Side-chain changes at the interface between an antibody Fv and a FeoA domain

The starting design is an antibody Fv, modelled against one face of a FeoA domain protein from the Terrabacteria group. Its heavy chain meets a cluster of acidic residues, while its light chain rests on a largely nonpolar stretch of β-sheet. Residues are numbered sequentially along each chain, not by an antibody convention.

Target sequence: MEQKSVYDMDIGEKGVISDLLNFDIKTRHRFLDLGIAPQSKITLLNRVNFKHLYLIEVDDVEFCIRKVDAKNVIVTIE

Starting design: VH: QVQLVQSGAEVKKPGASVKVSCKASGYTFTDRTMHWVRQAPGQGLEWMGRIQPKKGTTKYAPRLQDRVTMTRDTSTSTVYMELSSLRSEDTAVYYCASFRRPLAYWGQGTTVTVSS VL: DVVMTQSPLSLPVTLGQPASISCKSSQSSSDDINSHLLNWFQQRPGQSPRRLIYQLSKRAPGVPDRFSGSGSGTDFTLKISRVEAEDVGVYYCLQPFDTLDLFGQGTRLEIK

Predicted starting complex, target first:
């Protein structure tokens, strides 16, 4: 199974979040509180604002995250 | 086809509780979050909270957090919203809704009347 | 506390004329980016609400192309290029803000 960051996913690609270890502690806790967490299902829905923003769905909840954060959400592709 | 069918109208006294049910069909119940939204007479929509049925995890609007409880029964594909310590201001139509992309599905609404 | 404020609250429009409805967040989300998740709902008299627009600017299936959504930051707009009689109703914006979902107070569109 392939691993990549959300930044590297194709639109419509699905996977399972494997880790958030590259985030600083504050950002990691915030993402965990939002439900953006290991073992959650994730889909890349779109890239907007000249690819600075990434629209994702995590366990059927939609989020918009910045490119710098998308590089740190690590996903095992299904 | 997706259907959300809610329990019937209720009349309550101040200080009582009400529990509204919402039975889902036409999709895998545990795959989609269910929202509760209410609308007082002549007023706008107020988001009350959501429940993810697979895990049972909830998030409530801060204004209601101390009085609202959402639960589910996966065996009957049913979500429940309970509002306690009712006041006359809680008189409203209560909707369950699924915000599945690209559409949204709404229950038919449940009228709750709180009168002294 | 964050609020979504719509203007105008009441919008009388002549048939066939354009209409524009504003929705404004009192502050940006903690990530300053949830504007791309903005929704618009329509509630016709006596009916449950229905989605018109999702992800800021995408029309839901069955929604006529005379409806368009736009915006950025804290400021959002729903436009109806040519109002028809069936457009009578109340329009609500809905924005995810961190872990919450926030409705605007609604804009009532009427034919004058």
């Amino acid at each position: 199974m392939e691993q990549k960051s959300v930044y590297d996913m194709d639109i419509g690609e699905k996977g399972v979040i494997s880790d958030l270890l590259n985030f600083d502690i504050k950002t990691r806790h915030r993402f965990l509180d939002l439900g953006i967490a290991p073992q959650s299902k994730i889909t890349l829905l779109n890239r907007v604002n000249f690819k600075h923003l990434y629209l994702i769905e995590v366990d059927d909840v939609e989020f918009c995250i910045r490119k710098v954060d998308a590089k740190n959400v690590i996903v095992t592709i299904e | 086809q997706v259907q959300l069918v809610q329990s019937g109208a209720e009349v309550k006294k101040p200080g009582a509780s009400v529990k509204v049910s919402c039975k889902a069909s036409g999709y895998t119940f545990t795959d989609r979050t269910m929202h509760w939204v209410r609308q007082a007479p002549g007023q706008g929509l107020e988001w009350m909270g959501r429940i993810q049925p697979k895990k049972g995890t909830t998030k409530y609007a801060p204004r209601l957090q101390d009085r609202v409880t959402m639960t589910r029964d996966t065996s009957t594909s049913t979500v429940y919203m309970e509002l306690s310590s009712l006041r006359s201001e809680d008189t409203a139509v209560y909707y369950c809704a699924s915000f599945r992309r690209p559409l949204a599905y709404w229950g038919q609404g449940t009228t709750v009347t709180v009168s002294s | 506390d964050v609020v979504m404020t719509q203007s105008p609250l009441s919008l009388p429009v002549t048939l066939g004329q354009p209409a524009s409805i504003s929705c404004k967040s009192s502050q940006s989300s903690s990530d300053d980016i949830n504007s791309h998740l903005l929704n618009w709902f329509q509630q016709r008299p006596g009916q449950s609400p229905r989605r018109l627009i999702y992800q800021l600017s995408k029309r839901a299936p069955g929604v006529p192309d005379r409806f368009s959504g736009s915006g950025s930051g804290t400021d959002f707009t729903l436009k109806i290029s040519r109002v028809e009689a069936e457009d009578v109703g109340v329009y609500y914006c809905l924005q995810p803000f961190d872990t919450l979902d926030l409705f605007g107070q609604g804009t009532r569109l009427e034919i004058k």

Heavy-chain Arg32, Thr33, Lys55 and Arg101 engage target Glu57, Asp59, Asp60 and Glu62. Light-chain Ile33, His36 and Leu37, all in CDR-L1, cover the surface around target Val48, Leu53, Leu55, Phe63 and Cys64, and light-chain Asp98 forms a salt bridge with target Arg30. All structures and binding effects described here come from prediction, not from laboratory measurement.

The first step makes heavy-chain R32K and R101N, and predicted binding is about level with the running best, here the starting design. In CDR-H3, Arg101 lies against target Leu45 and forms salt bridges with Glu57 and Glu62, whereas asparagine keeps only a hydrogen bond to Glu62. In CDR-H1, Lys32 only grazes the acidic cluster. A new salt bridge between light-chain Asp31 and target Arg66 may offset these losses. Neither change is kept.

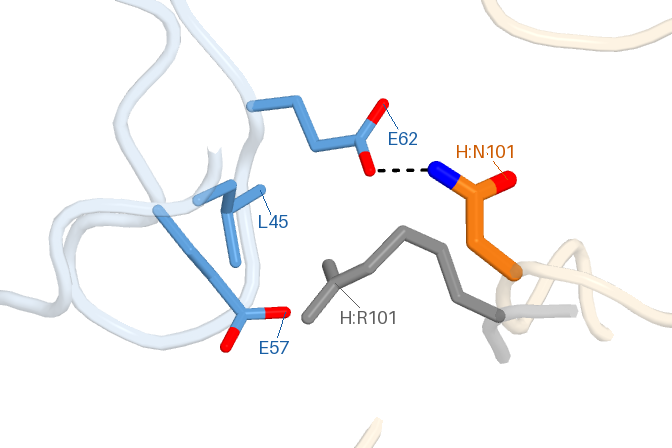
Heavy-chain R101N near target Leu45, Glu57 and Glu62, with the old side chain gray, the new one orange and target residues blue, as in all the close-ups. Here and below, any dashes link polar atoms that lie close in one sampled model; the text goes by what most predictions agree on, which may be fewer bonds.

With light-chain S30E and H36Y, the modelled association is stronger than in the running best. Tyr36 retains the histidine's contacts with target Val48 and Leu55 and also reaches Leu53, plausibly because its larger ring covers more nonpolar surface. Glu30 brushes target Arg30, where serine has no stable contact. The two contributions cannot be separated, and both changes are carried forward.

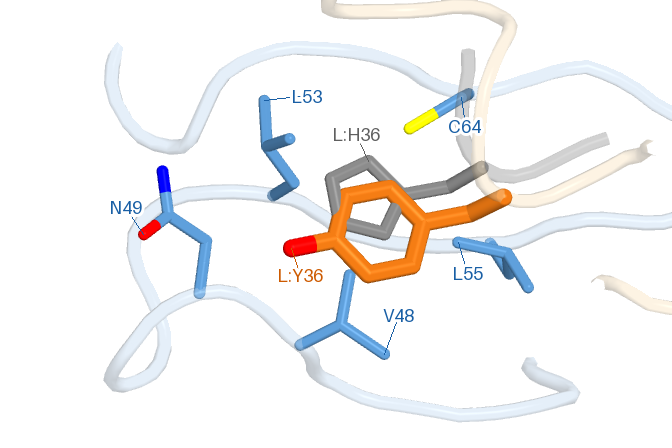
Light-chain H36Y beside target Val48, Leu53 and Leu55.

According to the structural model, heavy-chain T33A with light-chain Y36L greatly decreases binding. No reliable pose emerges, so the new contacts are unknown. Alanine lacks the hydroxyl with which Thr33 hydrogen-bonds to target Asp60, and leucine lacks the broad ring of Tyr36. Either loss could matter, and the pair is rejected.

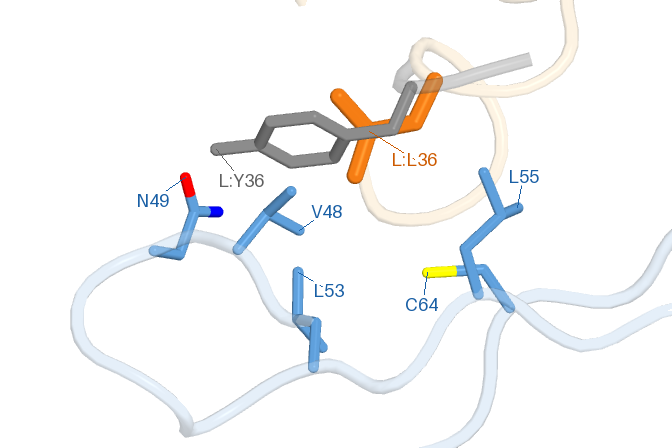
Light-chain Y36L with target Val48, Leu53 and Leu55.

Heavy-chain T33N alone raises predicted binding above the running best. Asn33 keeps the backbone hydrogen bond to target Asp60 and packs against that residue in place of threonine's second hydrogen bond. Neighbouring heavy-chain Arg32 gains a salt bridge to Asp60, suggesting that the amide helps seat CDR-H1 against this acidic loop. The change is retained.

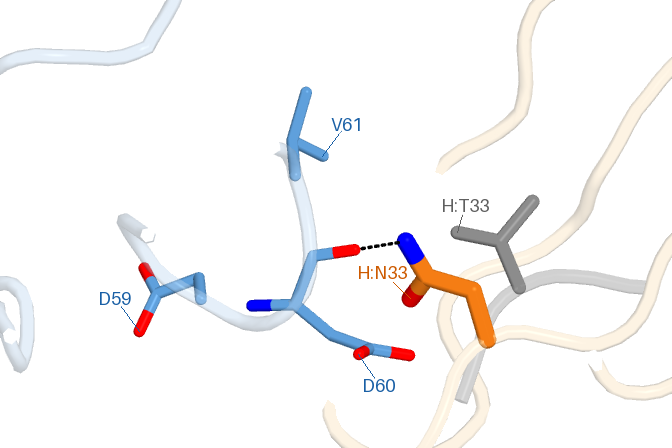
Heavy-chain T33N beside target Asp59, Asp60 and Val61.

In the light-chain E30D variant, the computed interaction is about as strong as in the running best. Glu30 by now forms a salt bridge with target Arg66, while the shorter aspartate finds no lasting partner. This ion pair seems to contribute little, perhaps because water competes for it. Glu30 stays.

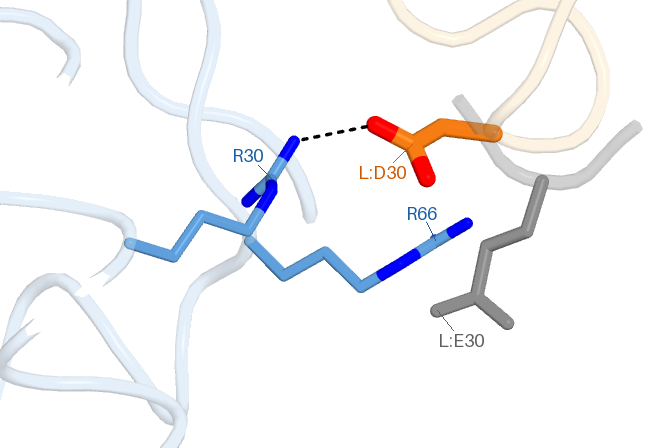
Light-chain E30D with target Arg30 and Arg66.

The model indicates that light-chain K58S leaves binding essentially unaffected. Lys58, in CDR-L2, only skims target Asn46, and serine makes no steady contact, as befits a peripheral position. Elsewhere, light-chain Asp31 gains a salt bridge to target Arg66, and light-chain Asp98 loses the contact it now has with target Leu34. The change is not adopted.

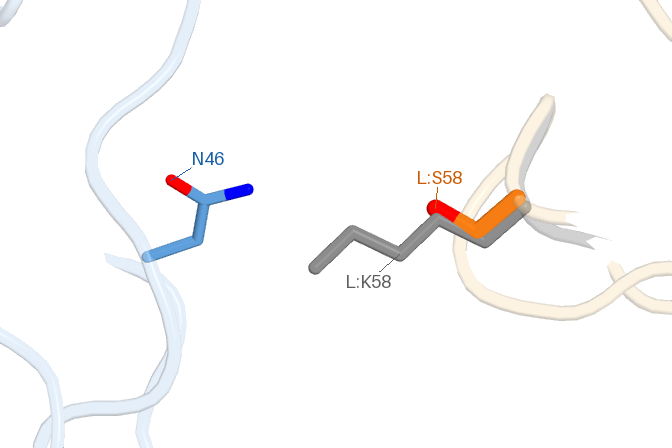
Light-chain K58S near target Asn46.

The next step combines light-chain Y36R and T99I, and predicted binding falls below the running best. Arg36 still touches target Val48 and Leu55 but gives up Asn49 and Leu53, both of which the tyrosine reaches in this background. In CDR-L3, Ile99 packs against target Phe63, whereas threonine merely brushes Leu34. That added nonpolar contact does not rescue the pair, which is dropped.

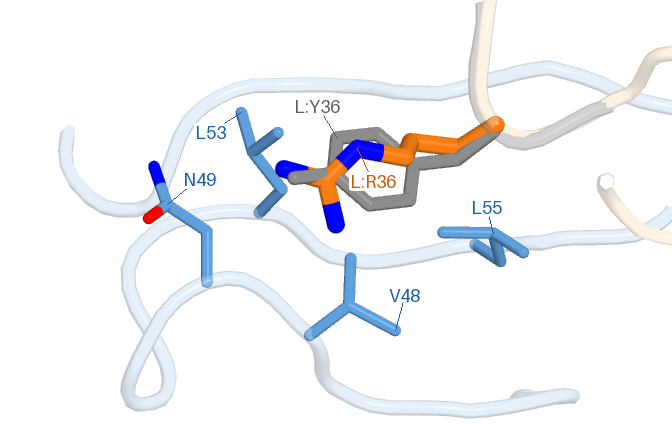
Light-chain Y36R with target Val48, Asn49, Leu53 and Leu55.

With heavy-chain N33K and light-chain L37M, the expected association is far weaker than in the running best, and the model cannot place the antibody with confidence. Lysine would complement target Asp60 in charge, but may be too long for the space Asn33 occupies. Methionine replaces a branched leucine fitted against target Leu55, Glu62, Phe63 and Cys64. The responsible change cannot be identified, and both are discarded.

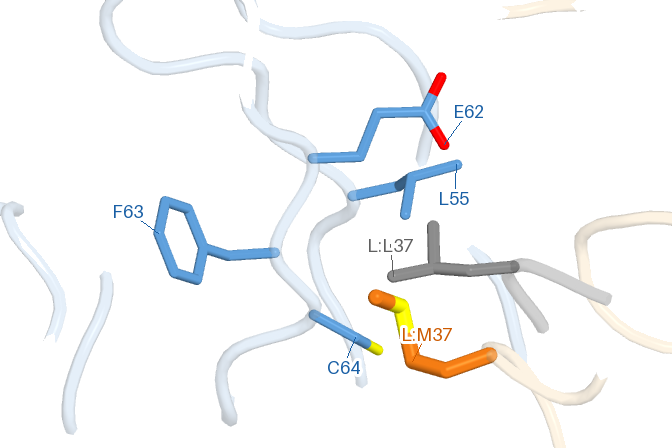
Light-chain L37M with target Leu55, Glu62, Phe63 and Cys64.

According to the model, heavy-chain R32F with light-chain I33V decreases binding. Phe32 still lies against target Asp60 but cannot reproduce the arginine's salt bridges to Glu57 and Asp60. Valine, one carbon smaller than isoleucine, keeps target Leu53, Cys64 and Arg66 but loses Ile65. Lost charge pairing and reduced packing are both plausible causes, and neither change is kept.

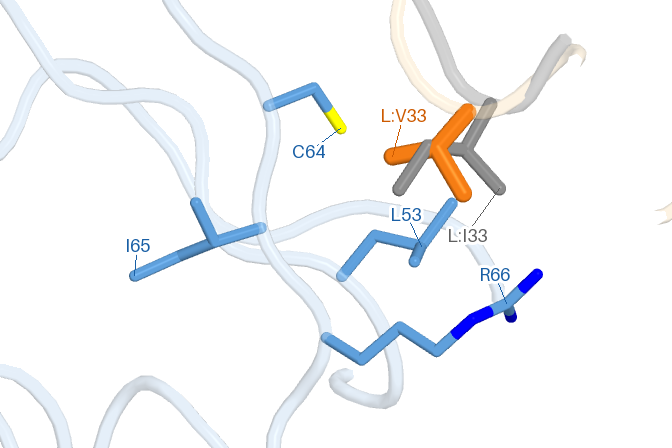
Light-chain I33V beside target Leu53, Cys64, Ile65 and Arg66.

Heavy-chain D31H with light-chain Y36L sends predicted binding far below the running best. Heavy-chain position 31 makes only marginal contact with target Asp60 in either form. Leu36, however, just grazes target Val48 and Cys64 in place of the tyrosine's broad packing, and light-chain Leu37 loses target Leu55. The contacts point to the light-chain change without isolating it, and the pair is set aside.

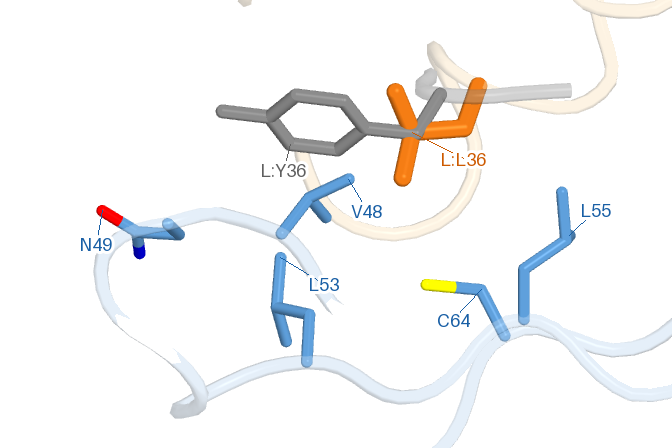
Light-chain Y36L with target Val48, Asn49, Leu53, Leu55 and Cys64.

In the variant with heavy-chain N33Y and light-chain L37Y, modelled binding is much weaker than in the running best. No dependable pose is obtained. Both positions already sit against the target, on Asp60 and the strand around Phe63 respectively, so bulky rings may not fit. That remains an inference, and the running best stands.

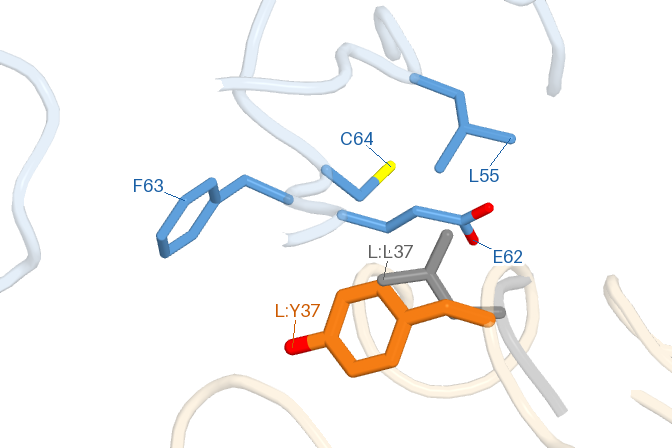
Light-chain L37Y with target Leu55, Glu62, Phe63 and Cys64.

The model predicts that heavy-chain R101M with light-chain Y36L decreases binding. Met101 packs on target Glu62 but forfeits both salt bridges and the contact with Leu45. Leu36 rests on target Val48 and Cys64, leaving Asn49, Leu53 and Leu55, and light-chain Asp98 loses target Leu34. Since R101N was tolerated in an earlier pair, the missing tyrosine is the likelier cause, though not an established one. Both changes are rejected.

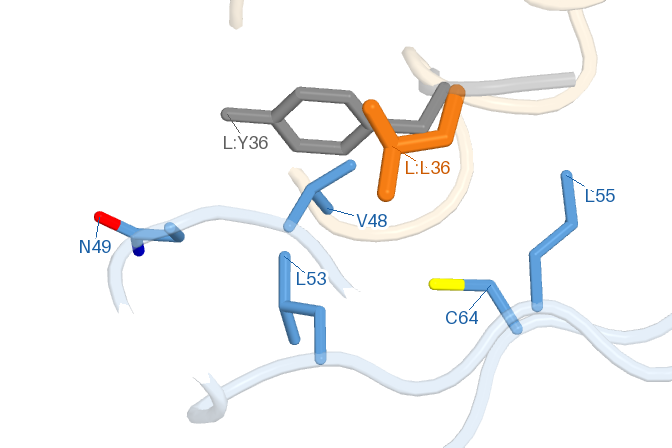
Light-chain Y36L shown with target Val48, Leu53, Leu55 and Cys64.

Light-chain P96L and D98N, both in CDR-L3, lift predicted binding above the running best. Leu96 packs against target Glu62, where proline makes no stable contact. Asn98 gives up the aspartate's contact with target Leu34, and light-chain Leu37 loses target Leu55. The new packing may help, as may removing a negative charge near an acidic surface, but neither is tested alone. Both changes are carried forward.

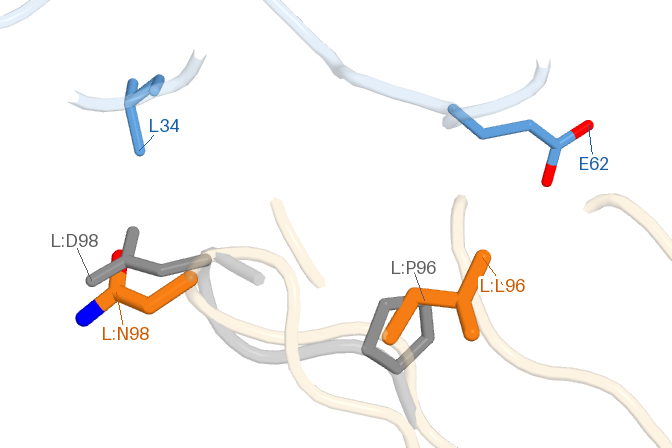
Light-chain P96L and D98N with target Leu34 and Glu62.

With light-chain Y36R alone, the computed interaction is weaker than in the running best. Arg36 contacts target Val48 and Cys64 but not Asn49, Leu53 or Leu55. This step isolates the position and suggests that a flexible, charged side chain covers the nonpolar patch less well than an aromatic ring. Tyr36 remains.

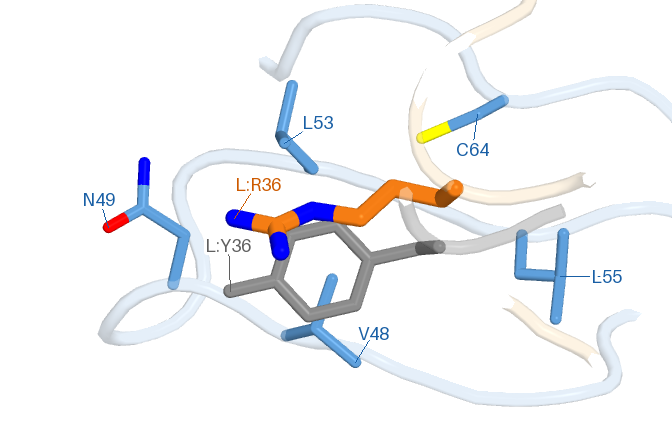
Light-chain Y36R beside target Val48, Leu53, Leu55 and Cys64.

According to the model, the reversion heavy-chain N33T sharply decreases binding. Asn33 by now also hydrogen-bonds to the backbone of target Asp59 and Asp60. Threonine restores its original bonds to Asp60 but lacks these, and heavy-chain Arg32 loses its salt bridge to Asp60. Together with the earlier forward change, this suggests that the amide both grips the target loop and supports its neighbour. Asn33 is kept.

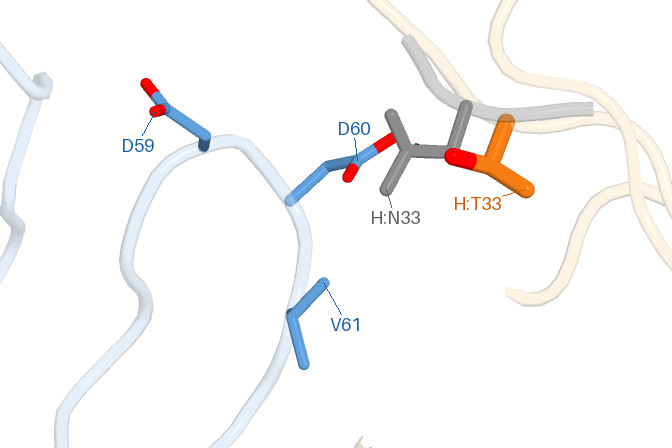
Heavy-chain N33T beside target Asp59, Asp60 and Val61.

Light-chain F97L and N98G bring predicted binding up relative to the running best. Neither residue at position 97 has a steady target contact, Gly98 only brushes target Val61 and Phe63, and light-chain Ile33 loses target Cys64. The contacts do not explain the gain, although smaller residues might let CDR-L3 settle more easily. Both changes are retained.

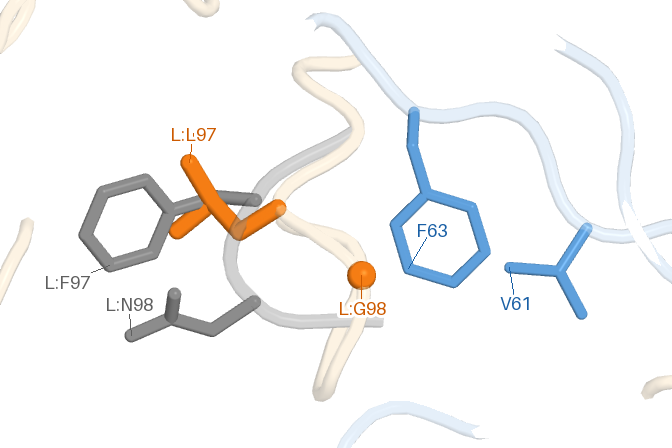
Light-chain F97L and N98G with target Val61 and Phe63.

In the variant with heavy-chain D31E and light-chain L100V, expected binding is about as strong as in the running best. Glu31, like the aspartate, scarcely reaches target Asp60, and neither residue at position 100 engages the target. Light-chain Ile33 regains target Cys64 without evident benefit. These conservative, peripheral changes are not adopted.

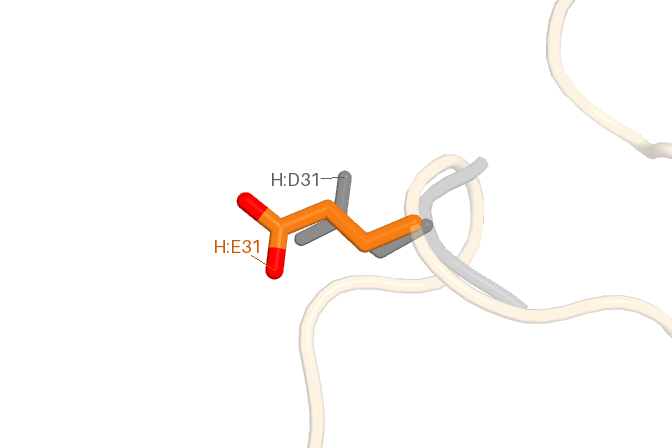
Heavy-chain D31E, with no target residue close enough to be drawn.

The best design overall carries heavy-chain T33N and light-chain S30E, H36Y, P96L, F97L and D98G, the last reached by way of asparagine. Its predicted binding is far better than that of the starting design, although the modelled interface is only moderately confident.

Final design: VH: QVQLVQSGAEVKKPGASVKVSCKASGYTFTDRNMHWVRQAPGQGLEWMGRIQPKKGTTKYAPRLQDRVTMTRDTSTSTVYMELSSLRSEDTAVYYCASFRRPLAYWGQGTTVTVSS VL: DVVMTQSPLSLPVTLGQPASISCKSSQSSEDDINSYLLNWFQQRPGQSPRRLIYQLSKRAPGVPDRFSGSGSGTDFTLKISRVEAEDVGVYYCLQLLGTLDLFGQGTRLEIK

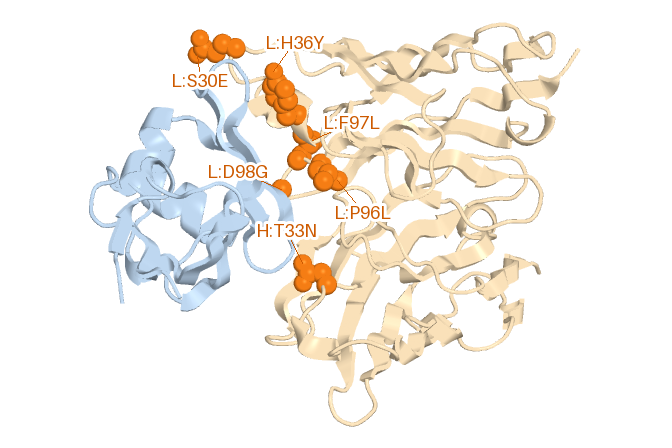
The whole final complex, with the target pale blue, the binder pale orange and side chains that differ from the start as orange spheres.

Against this target, the predictions favor a binder that pairs polar recognition of the acidic loop with nonpolar coverage of the sheet. The clearest preferences are asparagine at heavy-chain 33, bonding to target Asp59 and Asp60, and tyrosine at light-chain 36, spanning target Val48, Asn49, Leu53 and Leu55. Light-chain Ile33, Leu37 and Leu96 supply aliphatic packing, and CDR-L3 fares best with Leu97 and Gly98, though these are only changed in pairs. Heavy-chain Arg32 and Arg101 suit the acidic cluster, but replacing both with lysine and asparagine respectively is tolerated, and the salt bridge from light-chain Glu30 appears dispensable.

The predictions argue against threonine in place of heavy-chain Asn33 and arginine in place of light-chain Tyr36. With less certainty, because the evidence comes from paired changes, they also disfavor alanine or large residues at heavy-chain 33, leucine at light-chain 36, methionine or tyrosine at light-chain 37, valine at light-chain 33, and nonpolar replacements for the two arginines.